# Nanobody design against a DUF5043 domain-containing protein

The target is a DUF5043 domain-containing protein from an uncultured Alistipes species.

Target sequence: NRNVEPQPHTDMKRLVILCGLLLAVAGYGQTPDPVTNYYAKDGTVSATDGTVYCIDGADSPTITICNAENRYTAADASSSLYYKDGRRLETLEEYGRVDGAVADQEAFTRIFRDMFTDEQIVALRNLRLPLAVGCAVNPEDGVQLEVSFVIGNYPELTSLSPDFYRTLEKRLKEEVRWNVNDFAKQLKYMFGLTVLNFRKLPLTSELHQIKPGLGRNDRNLNQGEDVGSFH

Starting nanobody, numbered sequentially along the chain: QVQLQESGGGLVQAGGSLRLSCAASGRTISKYSVGWYRQAPGKERELVATIRRFGITRYADSVRGRFTIARDNAKNTVYLQMNSLNPEDTAVYYCNAARRDIATFVAEEYWGQGTQVTVSS

The two are predicted to dock like this:
């Protein structure tokens, strides 16, 4: 009683028939290896270089993966900001004055294009809010002091080892810079949050098709993300 | 909401010890980062020690090796054991409990009223 369009048409019906035959002949329904979930339990996991990550939310729709050395971006960390002289920001008006953005969106985008295959990016495009990056930023030089990840609890992301997130963390800290406003420069640090929109991440295969002469207005590569402030 | 009550402060001779307690009520603080801060007269408030989930602790360099932070989730209480005290440790000590949920953008932070520690020479 489903209105299944037959347009790849009879593909669904043929796939069901082929799935029955494949199970009989090719072992359909048997996967070659089980998909590992590296983040199945709250607690800690380690990369091969000894870096320890805290895992929070393993049975929730989103999972936080946070370097155990991070002080500001952990799920259980304080949200307070401080002026360089040590006074704490107290009011909503003060927090509302903090602003910034990633300085080079193409550098940011390139990290993710390098870290994921085209096939992985396509799969991630179909998921709701698959990946966000939280960071603490040094306002003086725009460097990301700390990086933490919030991933959707999807196999496409939970099957990536701690070494994957370690490499991603290192690249983000080394290669990404922020431009921050004058108010933020009065602070010891500020927070940033980037929610990745994989539908706007060009595939490596698509780069050969980029048309010359288009004006550069790519500040929107992370459209739909809350970038550069916690308000 | 969460209310934090510090206790255990007082006057102590240099070289002595004190244990501060931060008792929480209203909600369990097992998932919060809990920290001790101190403020001496005329100085800025500074972090002393924090304890996070999974036993992760951090200490200011000036107190490392002398102070120990510990959490007792059954009593909903965090302790700061302060040994080998010197006059530079004199300050009001404040307990802080904080949690941020970046998926919901909700931030929670609570402070106690403070407890005085005075170290005489």
């Amino acid at each position: 009683n489903r209105n299944v369009e037959p347009q790849p048409h009879t593909d669904m019906k043929r796939l069901v028939i082929l799935c029955g035959l494949l199970l009989a002949v090719a072992g359909y329904g048997q996967t070659p290896d089980p998909v590992t979930n590296y983040y199945a339990k709250d607690g800690t996991v380690s990369a091969t270089d000894g870096t320890v990550y805290c895992i929070d939310g393993a049975d929730s729709p989103t999972i936080t993966i946070c370097n155990a050395e991070n002080r500001y971006t952990a799920a259980d960390a304080s949200s307070s900001l401080y002026y360089k002289d040590g006074r704490r920001l107290e009011t909503l008006e003060e927090y509302g004055r903090v602003d910034g953005a990633v300085a080079d969106q193409e550098a940011f985008t390139r990290i993710f294009r390098d870290m994921f295959t085209d096939e992985q990016i396509v799969a991630l495009r179909n998921l709701r809010l698959p990946l966000a990056v939280g960071c603490a930023v040094n306002p003086e030089d725009g460097v990301q002091l700390e990086v933490s990840f919030v991933i959707g609890n999807y196999p496409e992301l939970t099957s990536l080892s701690p070494d994957f997130y370690r490499t991603l963390e290192k690249r983000l800290k080394e290669e990404v810079r922020w431009n921050v406003n004058d108010f933020a420069k009065q602070l010891k640090y500020m927070f940033g949050l980037t929610v990745l929109n994989f539908r706007k991440l060009p595939l490596t295969s698509e780069l050969h098709q980029i048309k010359p002469g288009l004006g550069r207005n790519d500040r929107n590569l992370n459209q739909g993300e809350d970038v550069g402030s916690f308000h | 909401q969460v209310q934090l009550q510090e206790s255990g402060g007082g006057l102590v001779q240099a070289g002595g010890s004190l244990r501060l307690s931060c008792a929480a009520s209203g909600r369990t603080i097992s998932k919060y980062s809990v920290g001790w801060y101190r403020q001496a007269p005329g100085k800025e408030r500074e972090l002393v020690a924090t304890i996070r989930r999974f036993g992760i602790t951090r200490y200011a360099d000036s107190v490392r090796g002398r102070f120990t932070i510990a959490r007792d989730n059954a009593k909903n209480t965090v302790y700061l054991q302060m040994n080998s005290l010197n006059p530079e440790d004199t300050a009001v000590y404040y307990c802080n409990a904080a949690r941020r949920d970046i998926a919901t953008f909700v931030a929670e932070e609570y402070w106690g009223q403070g407890t005085q520690v005075t170290v005489s020479s």

All structures and binding outcomes here come from computational prediction, and none is measured in the lab.

## R52H

The swap R52H, in the binder's CDR2, is predicted to be damaging. Histidine is shorter than arginine and mostly uncharged at neutral pH. The model cannot place either the starting nanobody or this candidate reliably on the target, so no contact explains the drop. The starting design remains the parent sequence.

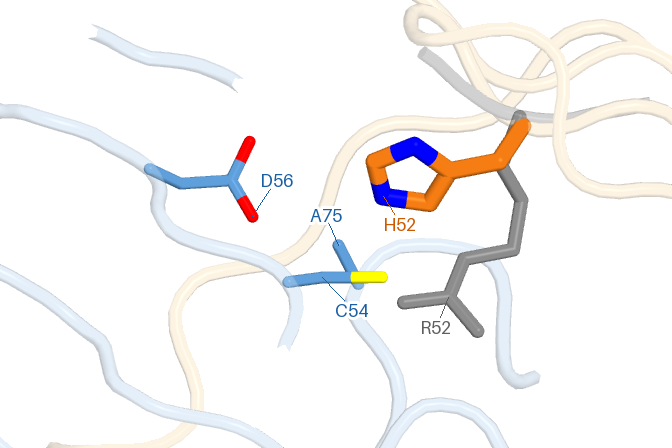
R52H near target C54, D56 and A75, with the old binder laid onto the new pose, the old side chain in gray, the new one in orange and target residues in blue. These views use one predicted model apiece and draw its polar contacts as dashes; the text goes by what most predictions agree on, which may be fewer bonds.

## A98V

With A98V in CDR3, the nanobody is less likely to bind, by the model. Valine adds branched bulk close to the backbone, where alanine has only a methyl group. The binder's placement is uncertain before and after, so crowding is only a guess. The parent sequence keeps A98.

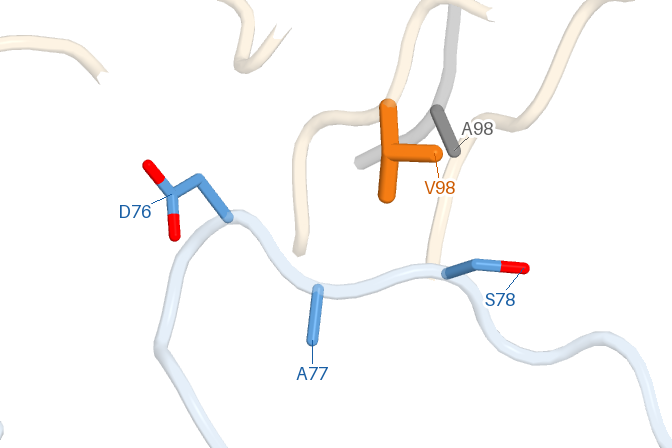
A98V with target D76, A77 and S78.

## E109L

E109L, late in CDR3, is predicted to be damaging. It trades a negative charge for a hydrophobic side chain, but the model still finds no dependable binding arrangement from which to read a cause. The swap is dropped.

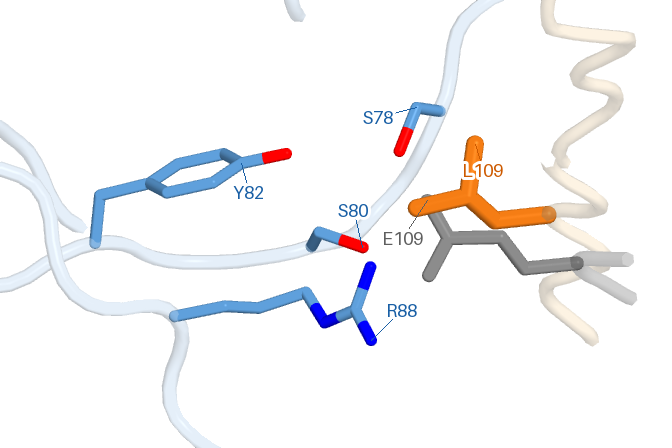
E109L with target S78, S80, Y82 and R88.

## S33Y

The model rates the CDR1 candidate S33Y as less likely to bind than the parent sequence. A large aromatic ring replaces a small polar side chain and needs much more room. With both complexes uncertain, the loss cannot be traced to a particular target residue. S33 stays.

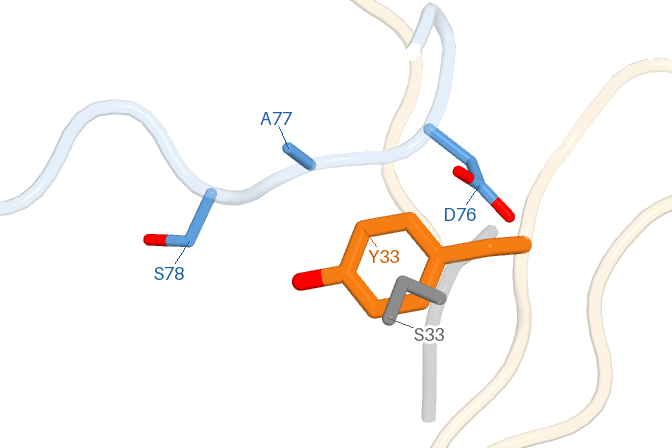
S33Y with target D76, A77 and S78.

## R52V

R52V in CDR2 is predicted to be damaging. Valine, like histidine, gives up arginine's reach and dependable positive charge. Those properties may matter here, though there is still no trustworthy interface to show how. The parent sequence retains R52.

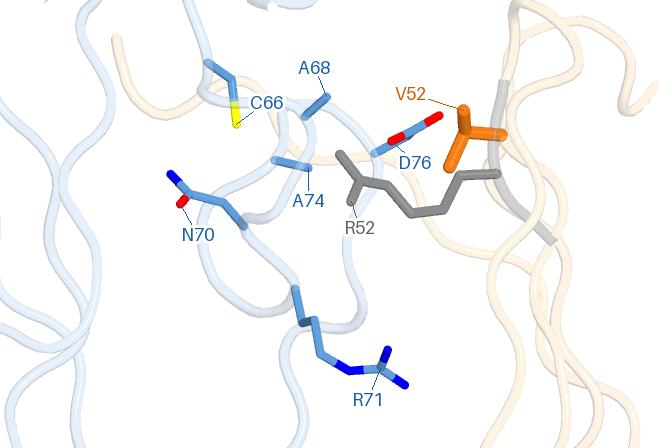
R52V with target C66, A68, N70, R71, A74 and D76.

## F54L

F54L, also in CDR2, makes binding less likely, by the model. Leucine keeps the position hydrophobic but lacks the broad, flat face of phenylalanine. Neither version docks convincingly, which leaves the cause open. The starting design is still the parent sequence.

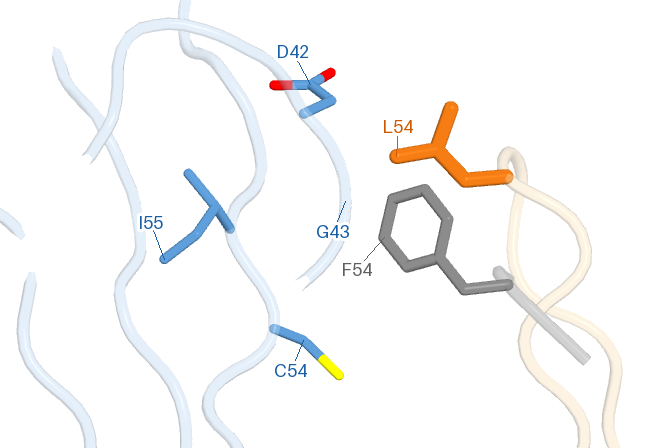
F54L with target D42, G43, C54 and I55.

## R100M

The CDR3 swap R100M is predicted to be strongly advantageous. With arginine, the nanobody has no reliable placement. With methionine, it settles into a defined complex: binder M100 rests against target T73, A77 and S79, and its backbone forms a hydrogen bond with the backbone of target A75.

This stretch of target loop offers small, uncharged side chains. A flexible, nonpolar methionine can plausibly lie along it without the cost of stripping water from arginine's charged tip. The hydrogen bond does not use the side chain, so methionine presumably helps by letting the two loops come close. This candidate becomes the parent sequence.

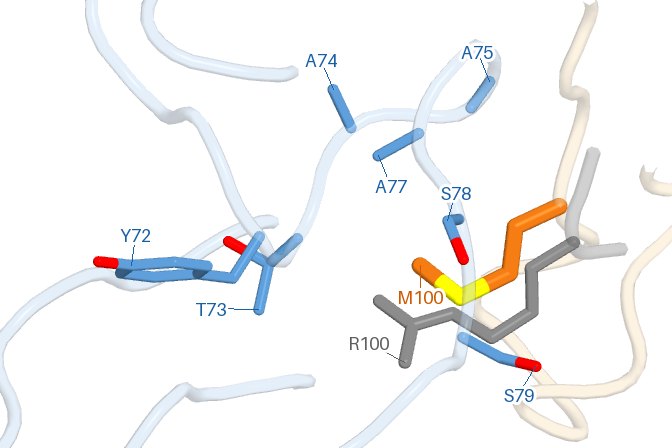
R100M with target Y72, T73, A74, A75, A77, S78 and S79.

## A103L

Adding A103L in CDR3 is predicted to be advantageous. Binder A103 already touches V150, on a target strand, and leucine keeps the same partner. No new contact accounts for the gain, but a larger hydrophobic side chain may cover the valine more fully and exclude more water. The parent sequence now carries R100M+A103L.

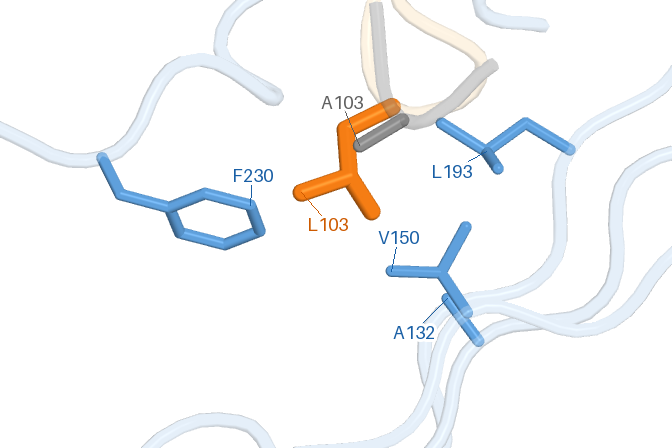
A103L with target A132, V150, L193 and F230.

## S33G

With S33G in CDR1, the candidate is more likely to bind, by the model. Binder S33 sits against target D76 and forms a hydrogen bond to its backbone, whereas glycine only grazes that residue. Elsewhere, binder R53 comes into close contact with target D76, and binder M100 loses its contact with target T73.

The prediction thus improves even though a hydrogen bond disappears. One reading is that removing the side chain lets target D76 settle against CDR2. A need for room would also fit the poor result with tyrosine here, although that swap is made on a parent with no settled interface. The parent sequence becomes S33G+R100M+A103L.

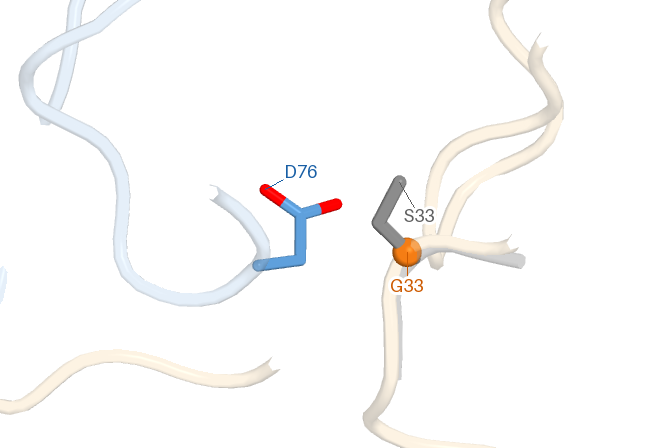
S33G with target D76.

## R52E

R52E in CDR2 is predicted to be severely damaging. In the parent sequence, binder R52 lies against target D76, forms a salt bridge with it and donates hydrogen bonds to the backbone of target A68 and N70. Glutamate still touches D76, but loses the bridge and the hydrogen bonds and puts one negative charge beside another.

Repulsion probably adds to the cost of the missing polar bonds. Binder M100 regains contact with target T73, which is evidently too little to compensate. The swap is discarded.

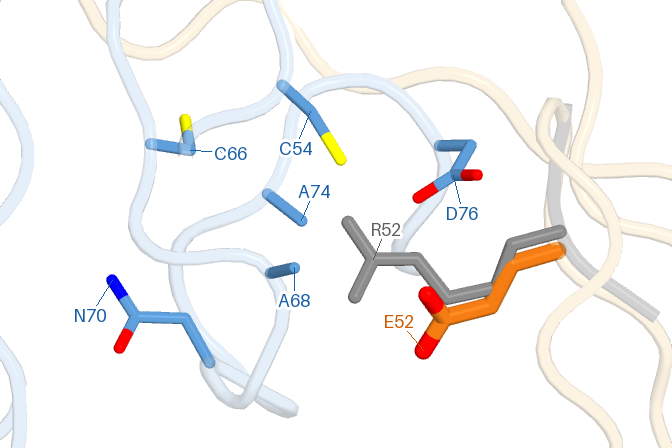
R52E with target C54, C66, A68, N70, A74 and D76.

## R52Y

The candidate with R52Y is far less likely to bind, by the model. Tyrosine stays against target D76, yet reproduces neither arginine's salt bridge nor its hydrogen bonds to the backbone of target A68 and N70. The disturbance also spreads: binder R53 loses its snug fit against target D42 and D76, and binder R99 loses its salt bridge with target D56.

Tyrosine is neutral, so charge repulsion cannot be the whole story at this position. Histidine, valine, glutamate and tyrosine all fare worse than arginine, which suggests that the site needs its combination of length, positive charge and hydrogen bond donors. The parent sequence is unchanged.

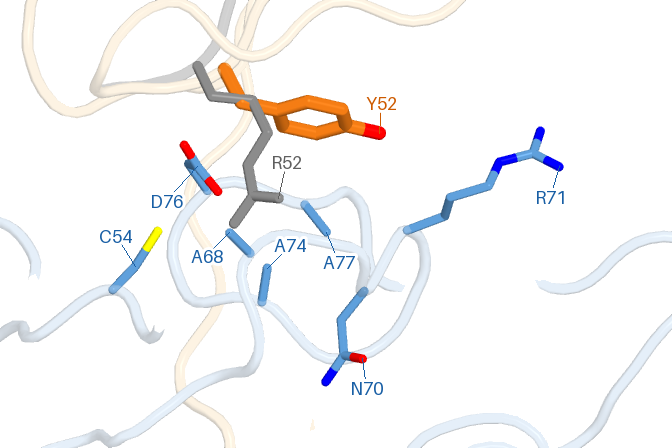
R52Y with target C54, A68, N70, R71, A74, D76 and A77.

## F105W

F105W in CDR3 is predicted to be tolerated, with no clear gain or loss. Binder F105 nestles against target T73, G134, F191 and H231. Tryptophan keeps these partners except H231. Either aromatic side chain seems able to cover the exposed glycine and the nearby phenylalanine, and the larger ring system brings no evident benefit. The parent sequence keeps F105.

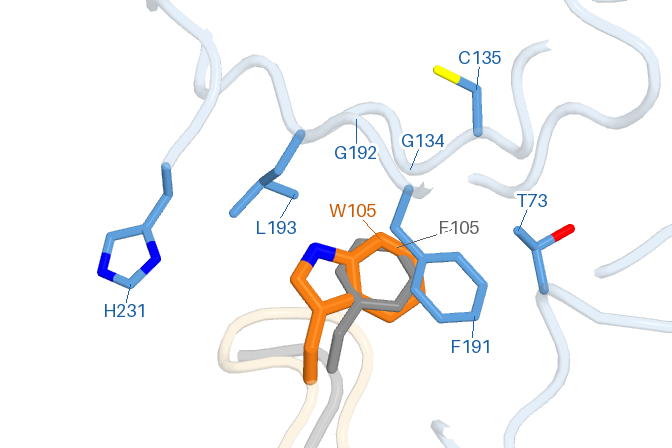
F105W with target T73, G134, C135, F191, G192, L193 and H231.

## A107L

The CDR3 swap A107L leaves the nanobody about as likely to bind, by the model. Binder A107 fits closely against target S78 and S79, while leucine only brushes target A77, S79, S80 and R88. Binder N96 gains a hydrogen bond to target S78, and binder F105 extends its contacts to target G192 and L193, but binder M100 loses touch with target S79.

This mostly polar patch appears to offer leucine no pocket, and the gains and losses around it may cancel. The swap is not carried forward.

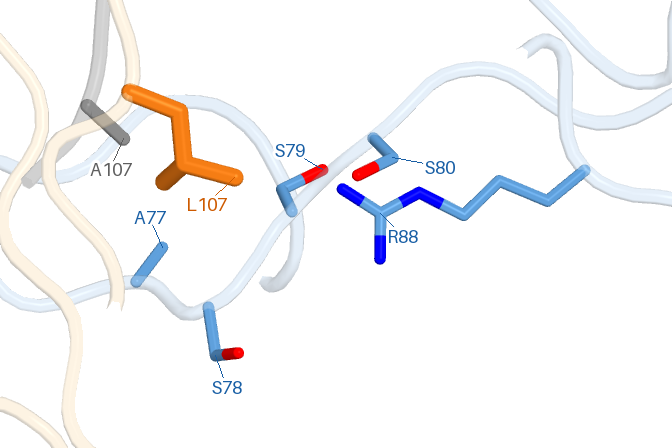
A107L with target A77, S78, S79, S80 and R88.

## Y32S

Y32S in CDR1 is predicted to be tolerated, with essentially no change. Tyrosine and serine each make only glancing contact with target D76, so the ring probably contributes little to the interface. Binder F105 picks up target L193, and the backbone of binder A107 forms a hydrogen bond with target S79, without a clear net benefit. The parent sequence keeps Y32.

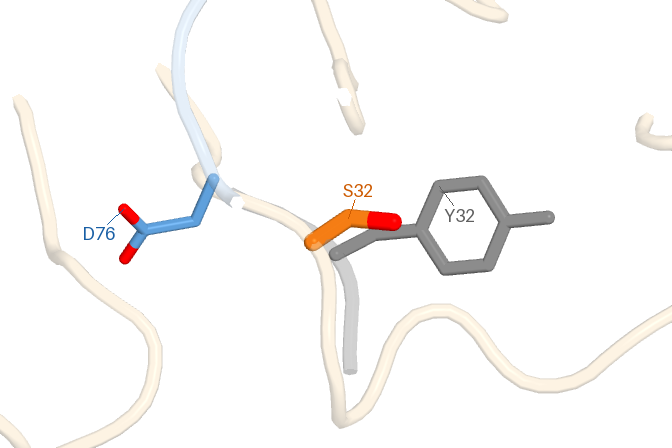
Y32S with target D76.

## The resulting design

The best design overall is S33G+R100M+A103L. It has a confidently modelled interface and is far more likely to bind than the starting nanobody, by the model.

Final sequence: QVQLQESGGGLVQAGGSLRLSCAASGRTISKYGVGWYRQAPGKERELVATIRRFGITRYADSVRGRFTIARDNAKNTVYLQMNSLNPEDTAVYYCNAARMDILTFVAEEYWGQGTQVTVSS

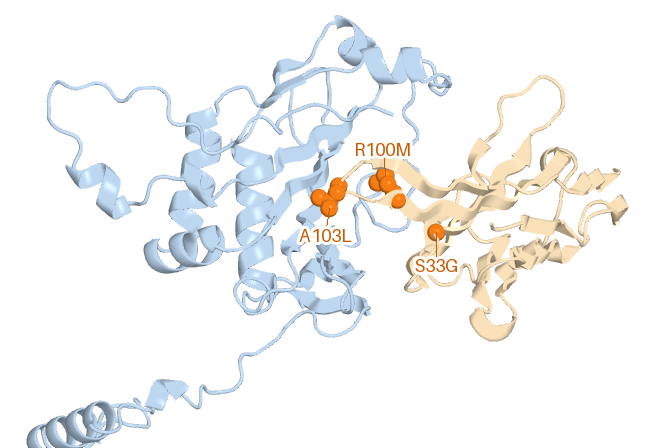
The whole final complex, with the target in pale blue, the binder in pale orange and the side chains that differ from the start as orange spheres.

## What this target wants from a binder

The predictions favor a positively charged CDR2 facing the target's acidic residues. The best supported requirement is arginine at binder position 52, which pairs with target D76 and holds the backbone of target A68 and N70. Binder R53 forms salt bridges with target D42 and D56, R99 in CDR3 with target D56, and R58 with target E69, despite lying near target R71. These other arginines are untested by swaps. Binder F54 covers target D42, G43, T44 and C54, and its ring is preferred to leucine in the starting background.

In CDR3, the predictions favor hydrophobic side chains: methionine at 100 along the target loop around A77, leucine at 103 joining binder I102 against target V150, and phenylalanine or tryptophan at 105 over target G134 and F191. Small residues suit the places nearest target D76 to S79, with glycine at binder position 33 and alanine at 98 and 107.

The predictions argue against replacing binder R52, keeping arginine at 100, or adding bulk at 33 or 98, though the evidence on bulk comes from uncertain complexes, as does the case against E109L. Enlarging binder positions 105 and 107, or shrinking 32, brings no predicted advantage.